Designing a minibinder for a bacterial cupin

An exposed beta strand poses an awkward chemical problem. Its backbone offers hydrogen bonds, but water can satisfy those too, so a binder must also suit the side chains around it. On this target, a bacterial cupin type-2 domain-containing protein, those side chains are a mixture of oily, acidic and basic groups, with proline rings in the neighboring loops.

The target sequence is: MDKDPTHSSTAAHAVFDVAAAVATLPEACSTMVADHRFVDQPAASARVFRVYSPTPPHSHASCDEYLYVLSGRCMMKFADEPAVEVGPGKLVMFQRGVVHSVPEILEEPMVFLSVDTPRREPRDIRFVSDGTGTPDTFMRQSQQAQQQ

The starting minibinder, 69 residues long, is: MTLKELKNKAIELSEELAKKYIVFVMINPPEGKVYVVLMDKKKMYEDEAEVLELTPDDDAEEIVKEVLQ

The two are predicted to dock like this:
């Protein structure tokens, strides 16, 4: 039986194979995001995730997020700032409450290593209609990306 | 079933969900769960995300069918 090394994050230390976890993410799927969590402790959660389509503006109310680009290239937008391009080796950070988005995926696969502090609750996501995009604009971009 | 099998099932079921919802599939091995986060595309700025919390003992197909109506 093939199981992940740890199903509970109570260990005081661990070494994870990030590349192996990334390999478990599907090459294509209809979800906007699929991830794999390594750590889920009160102080922090850690994961890798792949973005399959542009993400609309959203925020997290209770955690700060650090993203390290493992592969791919995309545009990211934060609050009212102009979008910036990020690619492998870039570390991105935003605090709780900061509206952020991925309006465009430039090169696939778009994969991040992510740490949230404190831990990310799965339902801690709120999409925002003002800021950088609208529902109609985002839906057209998502459908066009899936058609390509 | 195993957590890996549950993840694969959740991704498979997401094809139908993605017709109506923005879908995130989140595998959480530390908790032994898979989360399917849904936002109705027509209401994505009005409502909070719905979260389906799945374990290997759950009937994921039945749960998704209830969401789809």
């Amino acid at each position: 039986m093939d199981k992940d090394p740890t199903h509970s994050s109570t260990a005081a230390h661990a070494v994870f194979d990030v590349a192996a976890a990334v390999a478990t993410l599907p090459e294509a799927c209809s979800t906007m995001v699929a991830d794999h969590r390594f750590v889920d402790q009160p102080a922090a959660s850690a994961r890798v995730f792949r973005v399959y389509s542009p993400t609309p503006p959203h925020s997290h109310a209770s955690c700060d997020e650090y993203l390290y680009v493992l592969s791919g290239r995309c545009m990211m937008k934060f609050a009212d700032e102009p979008a910036v391009e990020v690619g492998p080796g870039k570390l991105v950070m935003f605090q709780r409450g900061v509206v952020h988005s991925v309006p465009e995926i430039l090169e696939e696969p778009m994969v991040f290593l992510s740490v949230d502090t404190p831990r990310r609750e799965p339902r801690d996501i709120r999409f925002v209609s003002d800021g950088t995009g609208t529902p109609d604009t985002f839906m057209r971009q998502s459908q066009q990306a899936q058609q390509q | 079933m195993t957590l890996k099998e549950l993840k694969n099932k959740a991704i498979e079921l997401s094809e139908e969900l993605a017709k109506k919802y923005i879908v995130f599939v989140m595998i959480n091995p530390p908790e032994g769960k898979v989360y399917v986060v849904l936002m109705d595309k027509k209401k994505m700025y009005e409502d909070e995300a719905e979260v389906l919390e799945l374990t290997p003992d759950d009937d994921a197909e039945e749960i998704v069918k209830e969401v789809l109506q």

All structures and binding effects described here are computed predictions, not experimental measurements.

In the starting model, the binder's first strand pairs with the target's backbone between Met32 and Arg37. The binder's first helix lies beside target Thr24, Pro26 and Ser30, while its later strands and loops meet the target from Pro122 to Met139. Each variant makes one replacement in the current lead, the best design so far, which is initially the starting sequence.

Glu48Asp, in a binder loop, leaves predicted binding about the same. The glutamate forms a salt bridge with target Arg126, whereas the shorter aspartate finds no lasting partner. That ion pair appears to be worth little, as is common when water competes for both charges.

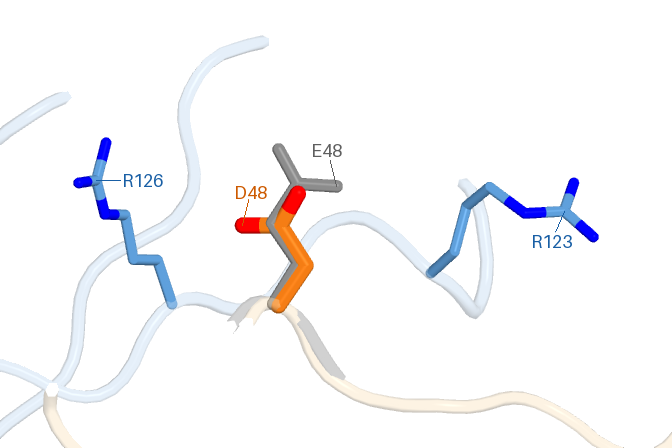
Glu48Asp near target Arg123 and Arg126, with the old side chain in gray, the new one in orange and target residues in blue. These views use one predicted model apiece and draw its polar contacts as dashes; a bond that most other predictions lack is treated as absent in the text.

Pro30Val, in the loop after the first strand, has a neutral predicted effect. Proline rests against target Ser8, while valine only grazes that region and target Arg37 to Val39. The contact between binder Ile27 and target His36 goes, as does the Glu48 salt bridge, without evident cost. The current lead keeps proline.

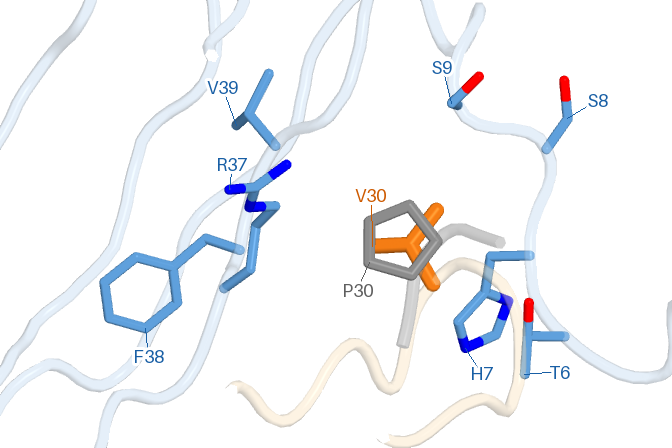
Pro30Val with target Thr6 to Ser9 and Arg37 to Val39.

With Ile27Arg, in the first strand, predicted binding is weaker. Isoleucine makes backbone hydrogen bonds with target Asp35 and Arg37 and leans against His36. The arginine variant cannot be placed reliably, so its contacts are unknown, though a long, charged side chain may be a poor fit in this paired stretch.

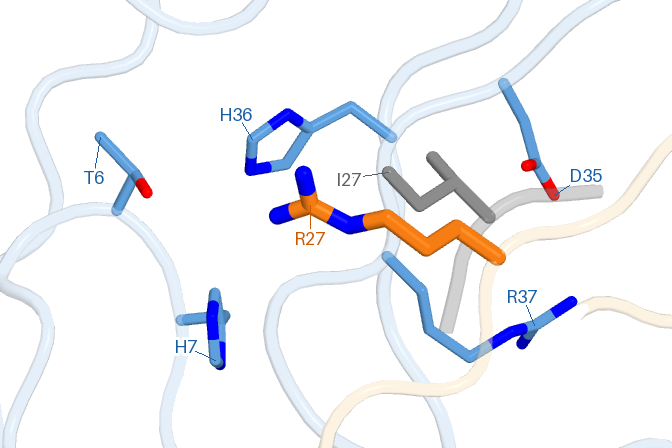
Ile27Arg with target Thr6, His7, Asp35, His36 and Arg37.

Glu15Asn, on the first helix, makes no appreciable difference to predicted binding. Glutamate hardly reaches target Ser30, and asparagine forms a hydrogen bond with it. Meanwhile, binder Tyr45 loses target Thr134 and the Glu48 salt bridge opens. The new bond may simply replace one to water, and the starting design remains the current lead.

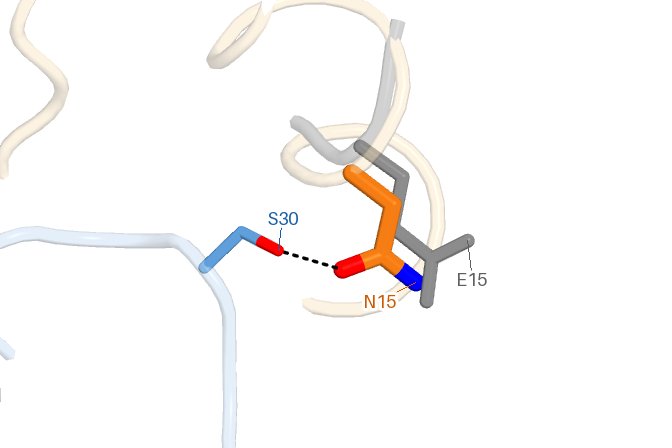
Glu15Asn beside target Ser30.

Met39Val, in the second strand, has a positive predicted effect. Both side chains touch target Phe127, but with valine present, binder Phe24 also reaches that ring. Binder Ala49 meets target Arg123 as well, while Tyr45 loses target Thr134. Valine's compact, branched shape suits a beta strand and plausibly lets its neighbors settle around Phe127. This variant becomes the current lead.

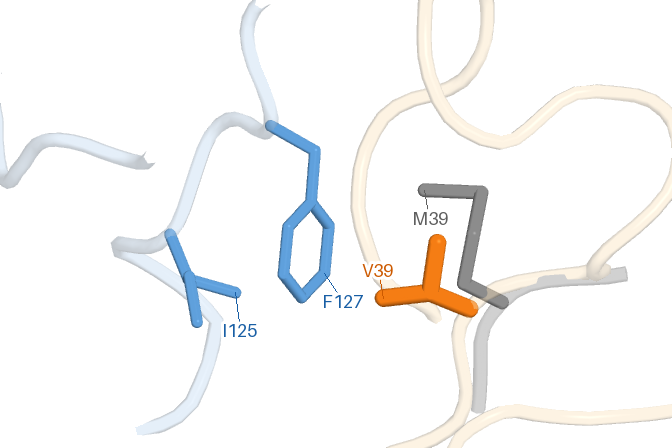
Met39Val with target Ile125 and Phe127.

For Met26Glu, in the first strand, predicted binding is much stronger. Methionine lies against target Asp35 and Pro122. Glutamate stays beside Asp35, but also lies along target Arg37 and forms a salt bridge with it. Elsewhere, binder Pro30 gains target Asp40, while Ile27 loses a hydrogen bond to target Asp35 and Val51 loses target Pro122.

Putting one acid beside another is normally costly, so the likely explanation is that attraction to the arginine outweighs the repulsion. Unlike the loop salt bridge at binder position 48, this one sits where strand pairing already holds the partners together. Glu26 joins Val39 in the current lead.

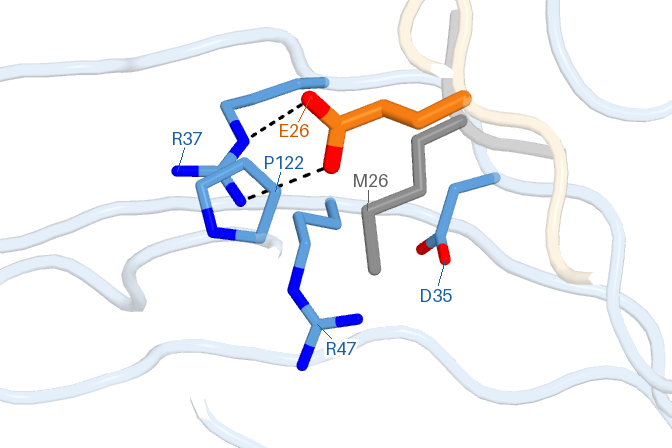
Met26Glu with target Asp35, Arg37, Arg47 and Pro122.

The predicted effect of Tyr35Phe, in the second strand, is strongly negative. Either ring contacts target Pro122, and the deleted hydroxyl has no identified target partner, so the local contacts do not explain the result. The first strand shifts, however: binder Glu26 gains a salt bridge to target Arg47, Glu26 and Asn28 stop lying against target Arg37, and Ile27 changes its backbone bonding to target Asp35. The hydroxyl may support that arrangement indirectly, and tyrosine stays.

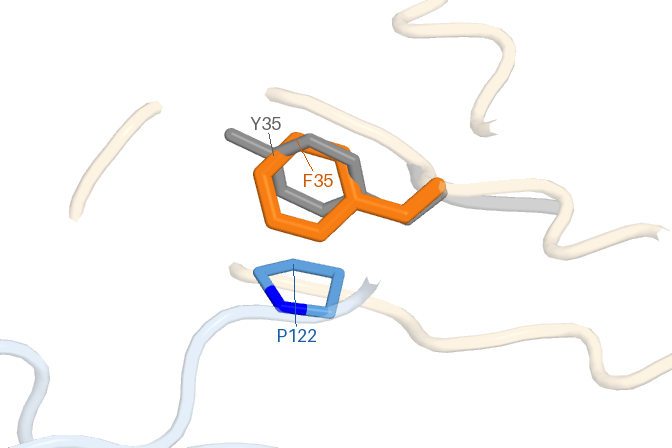
Tyr35Phe beside target Pro122.

Asn28Tyr, at the end of the first strand, makes predicted binding much weaker. Asparagine touches target Arg37 and hydrogen bonds to Asp40. Tyrosine gives up Asp40, bonds to Arg37 and reaches target Pro122. Binder Glu26 again picks up target Arg47, while Ile27 loses target His36 and its regular pairing with Asp35. The large ring seems to gain its own contacts at its neighbors' expense.

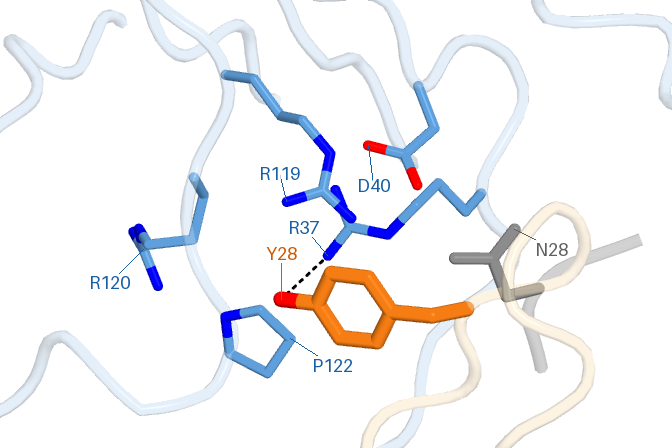
Asn28Tyr with target Arg37, Asp40, Arg119, Arg120 and Pro122.

Phe24Tyr, earlier in the same strand, has a large negative predicted effect. Phenylalanine sits among target Met32, Val33, Ile125 and Phe127. Tyrosine keeps the others but loses Phe127, and binder Val51 regains target Pro122. The hydroxyl probably has to shed water to enter this oily patch, with no hydrogen bond to the target in return.

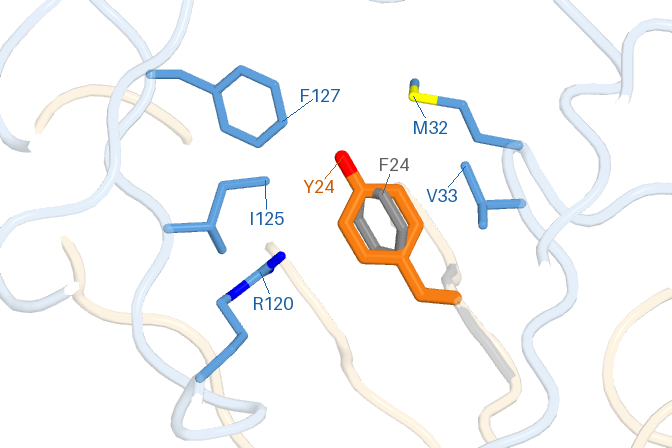
Phe24Tyr with target Met32, Val33, Ile125 and Phe127.

Met44Arg, in the loop after the second strand, weakens predicted binding. In the current lead, methionine touches target Pro56, Phe127 and Pro135, whereas arginine only brushes the latter two. The Glu48 salt bridge also disappears, but earlier variants tolerate that. The likelier cause is a charged group that prefers water to these nonpolar rings.

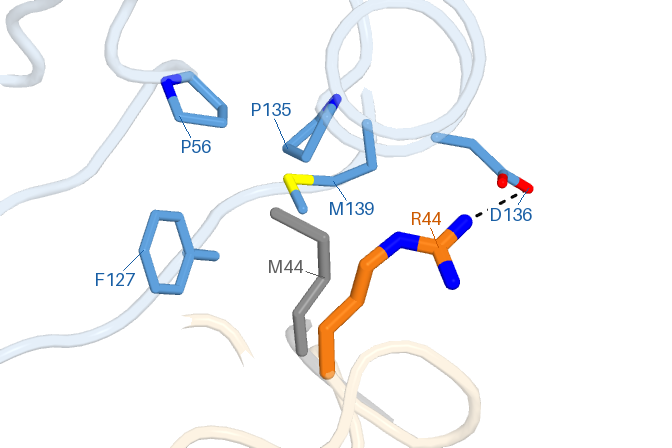
Met44Arg with target Pro56, Phe127, Pro135 and Met139.

With Lys41Val, in the same loop, predicted binding is far weaker. Lysine lies against target Met139, and valine keeps that contact while adding Pro135. Binder Met44 also gains target Phe138, but farther away Asn28 loses its contact with target Arg37, and Pro30 with target Asp40. The local contacts offer no explanation, although the distant losses suggest that the binder sits differently. Lysine is retained.

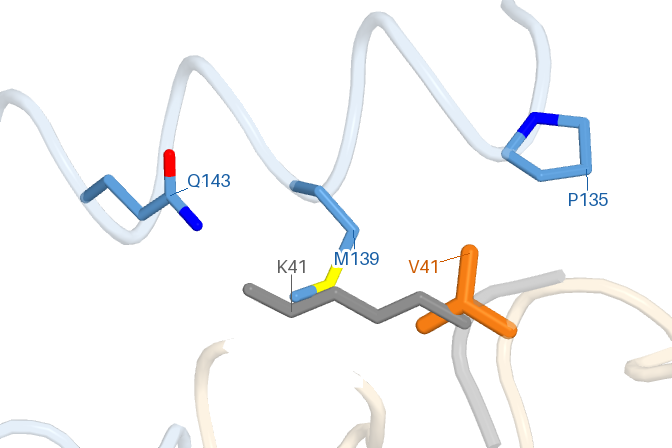
Lys41Val with target Pro135, Met139 and Gln143.

Val39Thr leaves predicted binding essentially unchanged. Threonine touches target Phe127 as valine does, although binder Phe24 loses Phe127 and Ala49 loses target Arg123. Those are the very contacts that arrive with Met39Val, so they are unlikely to account for its benefit alone. The small, beta-branched shape shared by valine and threonine fits both results better. The current lead keeps valine.

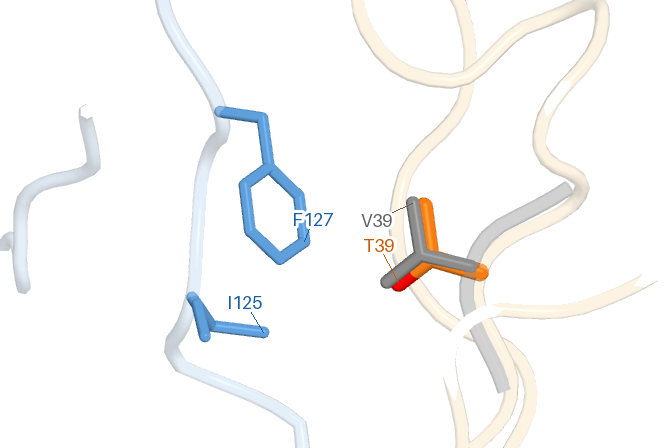
Val39Thr with target Ile125 and Phe127.

The predicted effect of the loop replacement Tyr45Val is about neutral. Tyrosine spreads across target Phe127, Val128, Ser129 and Pro135, while valine reaches only Val128. Tyrosine stays, but its broad footprint apparently adds little net benefit.

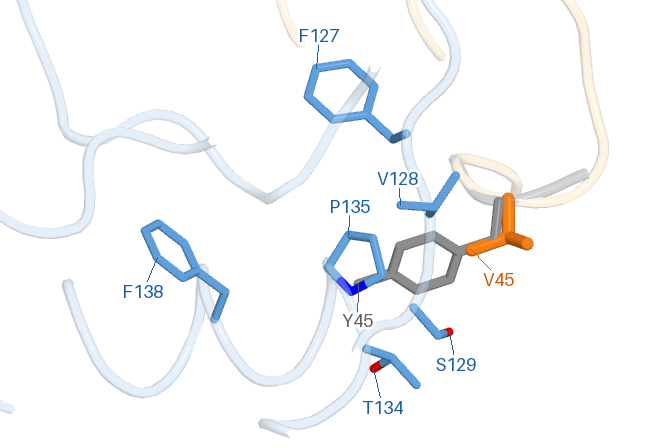
Tyr45Val with target Phe127, Val128, Ser129 and Pro135.

Ile11Tyr, on the first helix, gives weaker predicted binding. Both residues meet target Pro26, and tyrosine extends to Ala34. Binder Glu26 and Val51 gain target Pro122, but Glu26 no longer lies along target Arg37, Ile27 loses target His36 and Pro30 loses target Asp40. Extra bulk at this helix position may nudge the neighboring strand out of place.

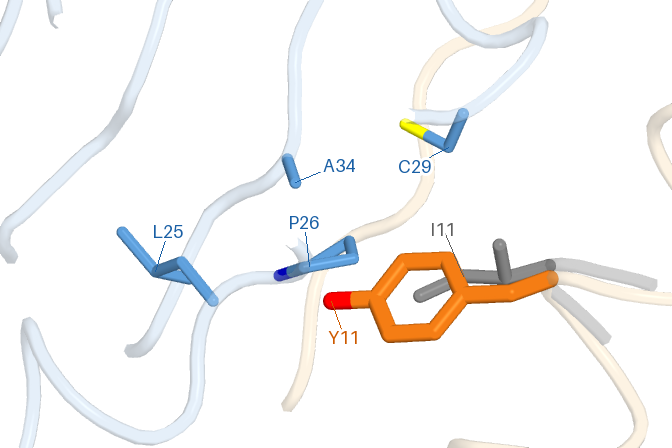
Ile11Tyr with target Leu25, Pro26, Cys29 and Ala34.

For Ile27Ser, the predicted effect is strongly negative. Serine has a backbone hydrogen bond to target Asp35, but lacks isoleucine's regular pairing with Asp35 and Arg37 and its contact with His36. Other contacts rearrange too, and binder Val25 loses its backbone bond to target Val33. Together with the arginine result, this suggests that a hydrophobic, strand-favoring side chain here keeps the backbones aligned.

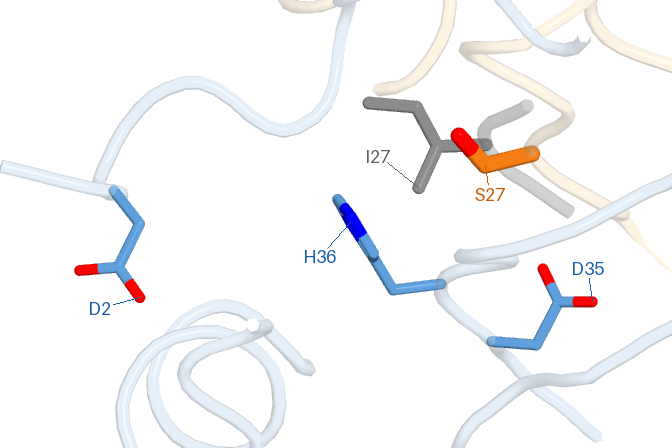
Ile27Ser with target Asp2, Asp35 and His36.

Ile22Phe, near the beginning of the first strand, weakens predicted binding greatly. Isoleucine contacts target Met32, Phe127 and Met139, and phenylalanine keeps them all while adding Phe138. The contacts alone do not account for the drop. A rigid ring may crowd the site or support the strand less well than isoleucine.

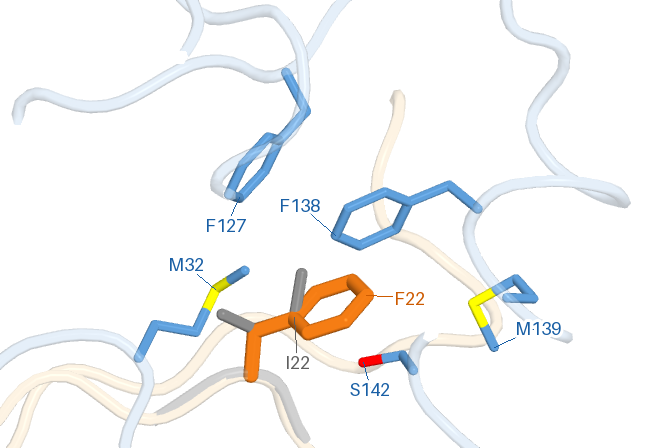
Ile22Phe with target Met32, Phe127, Phe138 and Met139.

With Ile11Lys, predicted binding is much weaker. Lysine still touches target Pro26, but binder Ala18 parts from target Ser30, and Glu26 and Asn28 no longer rest against target Arg37. Since tyrosine also does poorly here, the position appears to prefer a compact hydrocarbon to a longer side chain with a polar tip.

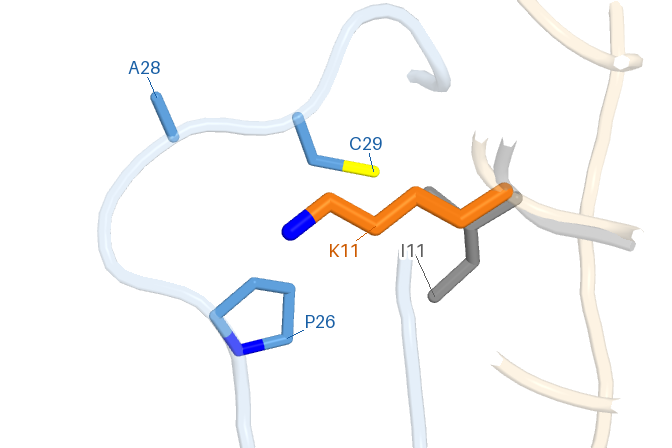
Ile11Lys with target Pro26, Ala28 and Cys29.

Lys7Phe, one helical turn away, has a positive predicted effect. Lysine donates a hydrogen bond to the backbone of target Thr24, whereas phenylalanine rests against Pro26. Binder Lys4 now touches target Thr24, Ile11 reaches target Cys29 and Pro30 meets target Phe38. Aromatic rings associate well with proline, and that pairing plausibly outweighs a hydrogen bond from a flexible lysine. The replacement is carried forward.

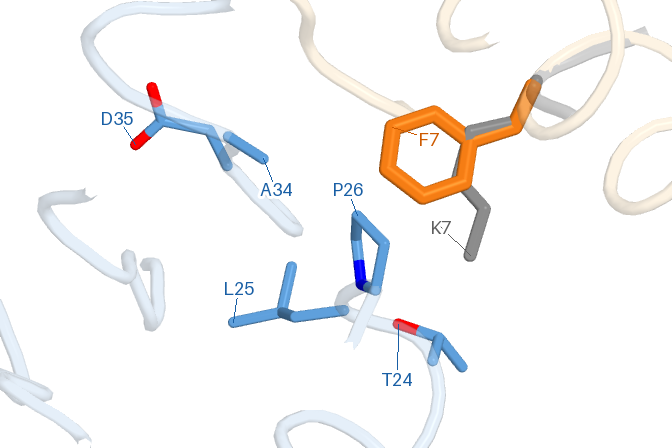
Lys7Phe with target Thr24, Leu25, Pro26, Ala34 and Asp35.

The best design overall is Lys7Phe/Met26Glu/Met39Val. Its interface is modelled with confidence, and its predicted binding is much stronger than that of the starting design.

Its sequence is: MTLKELFNKAIELSEELAKKYIVFVEINPPEGKVYVVLVDKKKMYEDEAEVLELTPDDDAEEIVKEVLQ

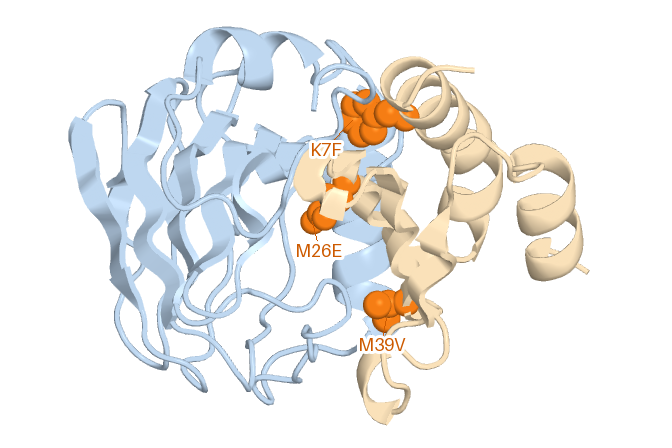
The final complex, with the target in pale blue, the binder in pale orange and the side chains of Lys7Phe/Met26Glu/Met39Val as orange spheres.

For this target, the predictions favor a binder strand paired through Val23, Val25 and Ile27, with different chemistry at its two ends. At the oily end, binder Ile22 and Phe24 meet target Met32 and Phe127, supported by a small, beta-branched residue at binder position 39 and a nonpolar Met44. At the polar end, binder Glu26 pairs with target Arg37 and Asn28 with target Asp40, while Ile27 covers target His36. On the binder helix, an aromatic ring at position 7 and a compact hydrophobic side chain at 11 suit target Pro26.

The predictions also favor keeping binder Tyr35 and Lys41, for less obvious reasons, while binder positions 15, 30, 45 and 48 tolerate the replacements tried. They disfavor aromatic bulk at binder positions 11, 22 and 28, a hydroxyl at 24 or 27, and positive charge at 11, 27 or 44. Added contacts are a poor guide on their own, especially when they disturb the strand pairing or the fit around target Arg37.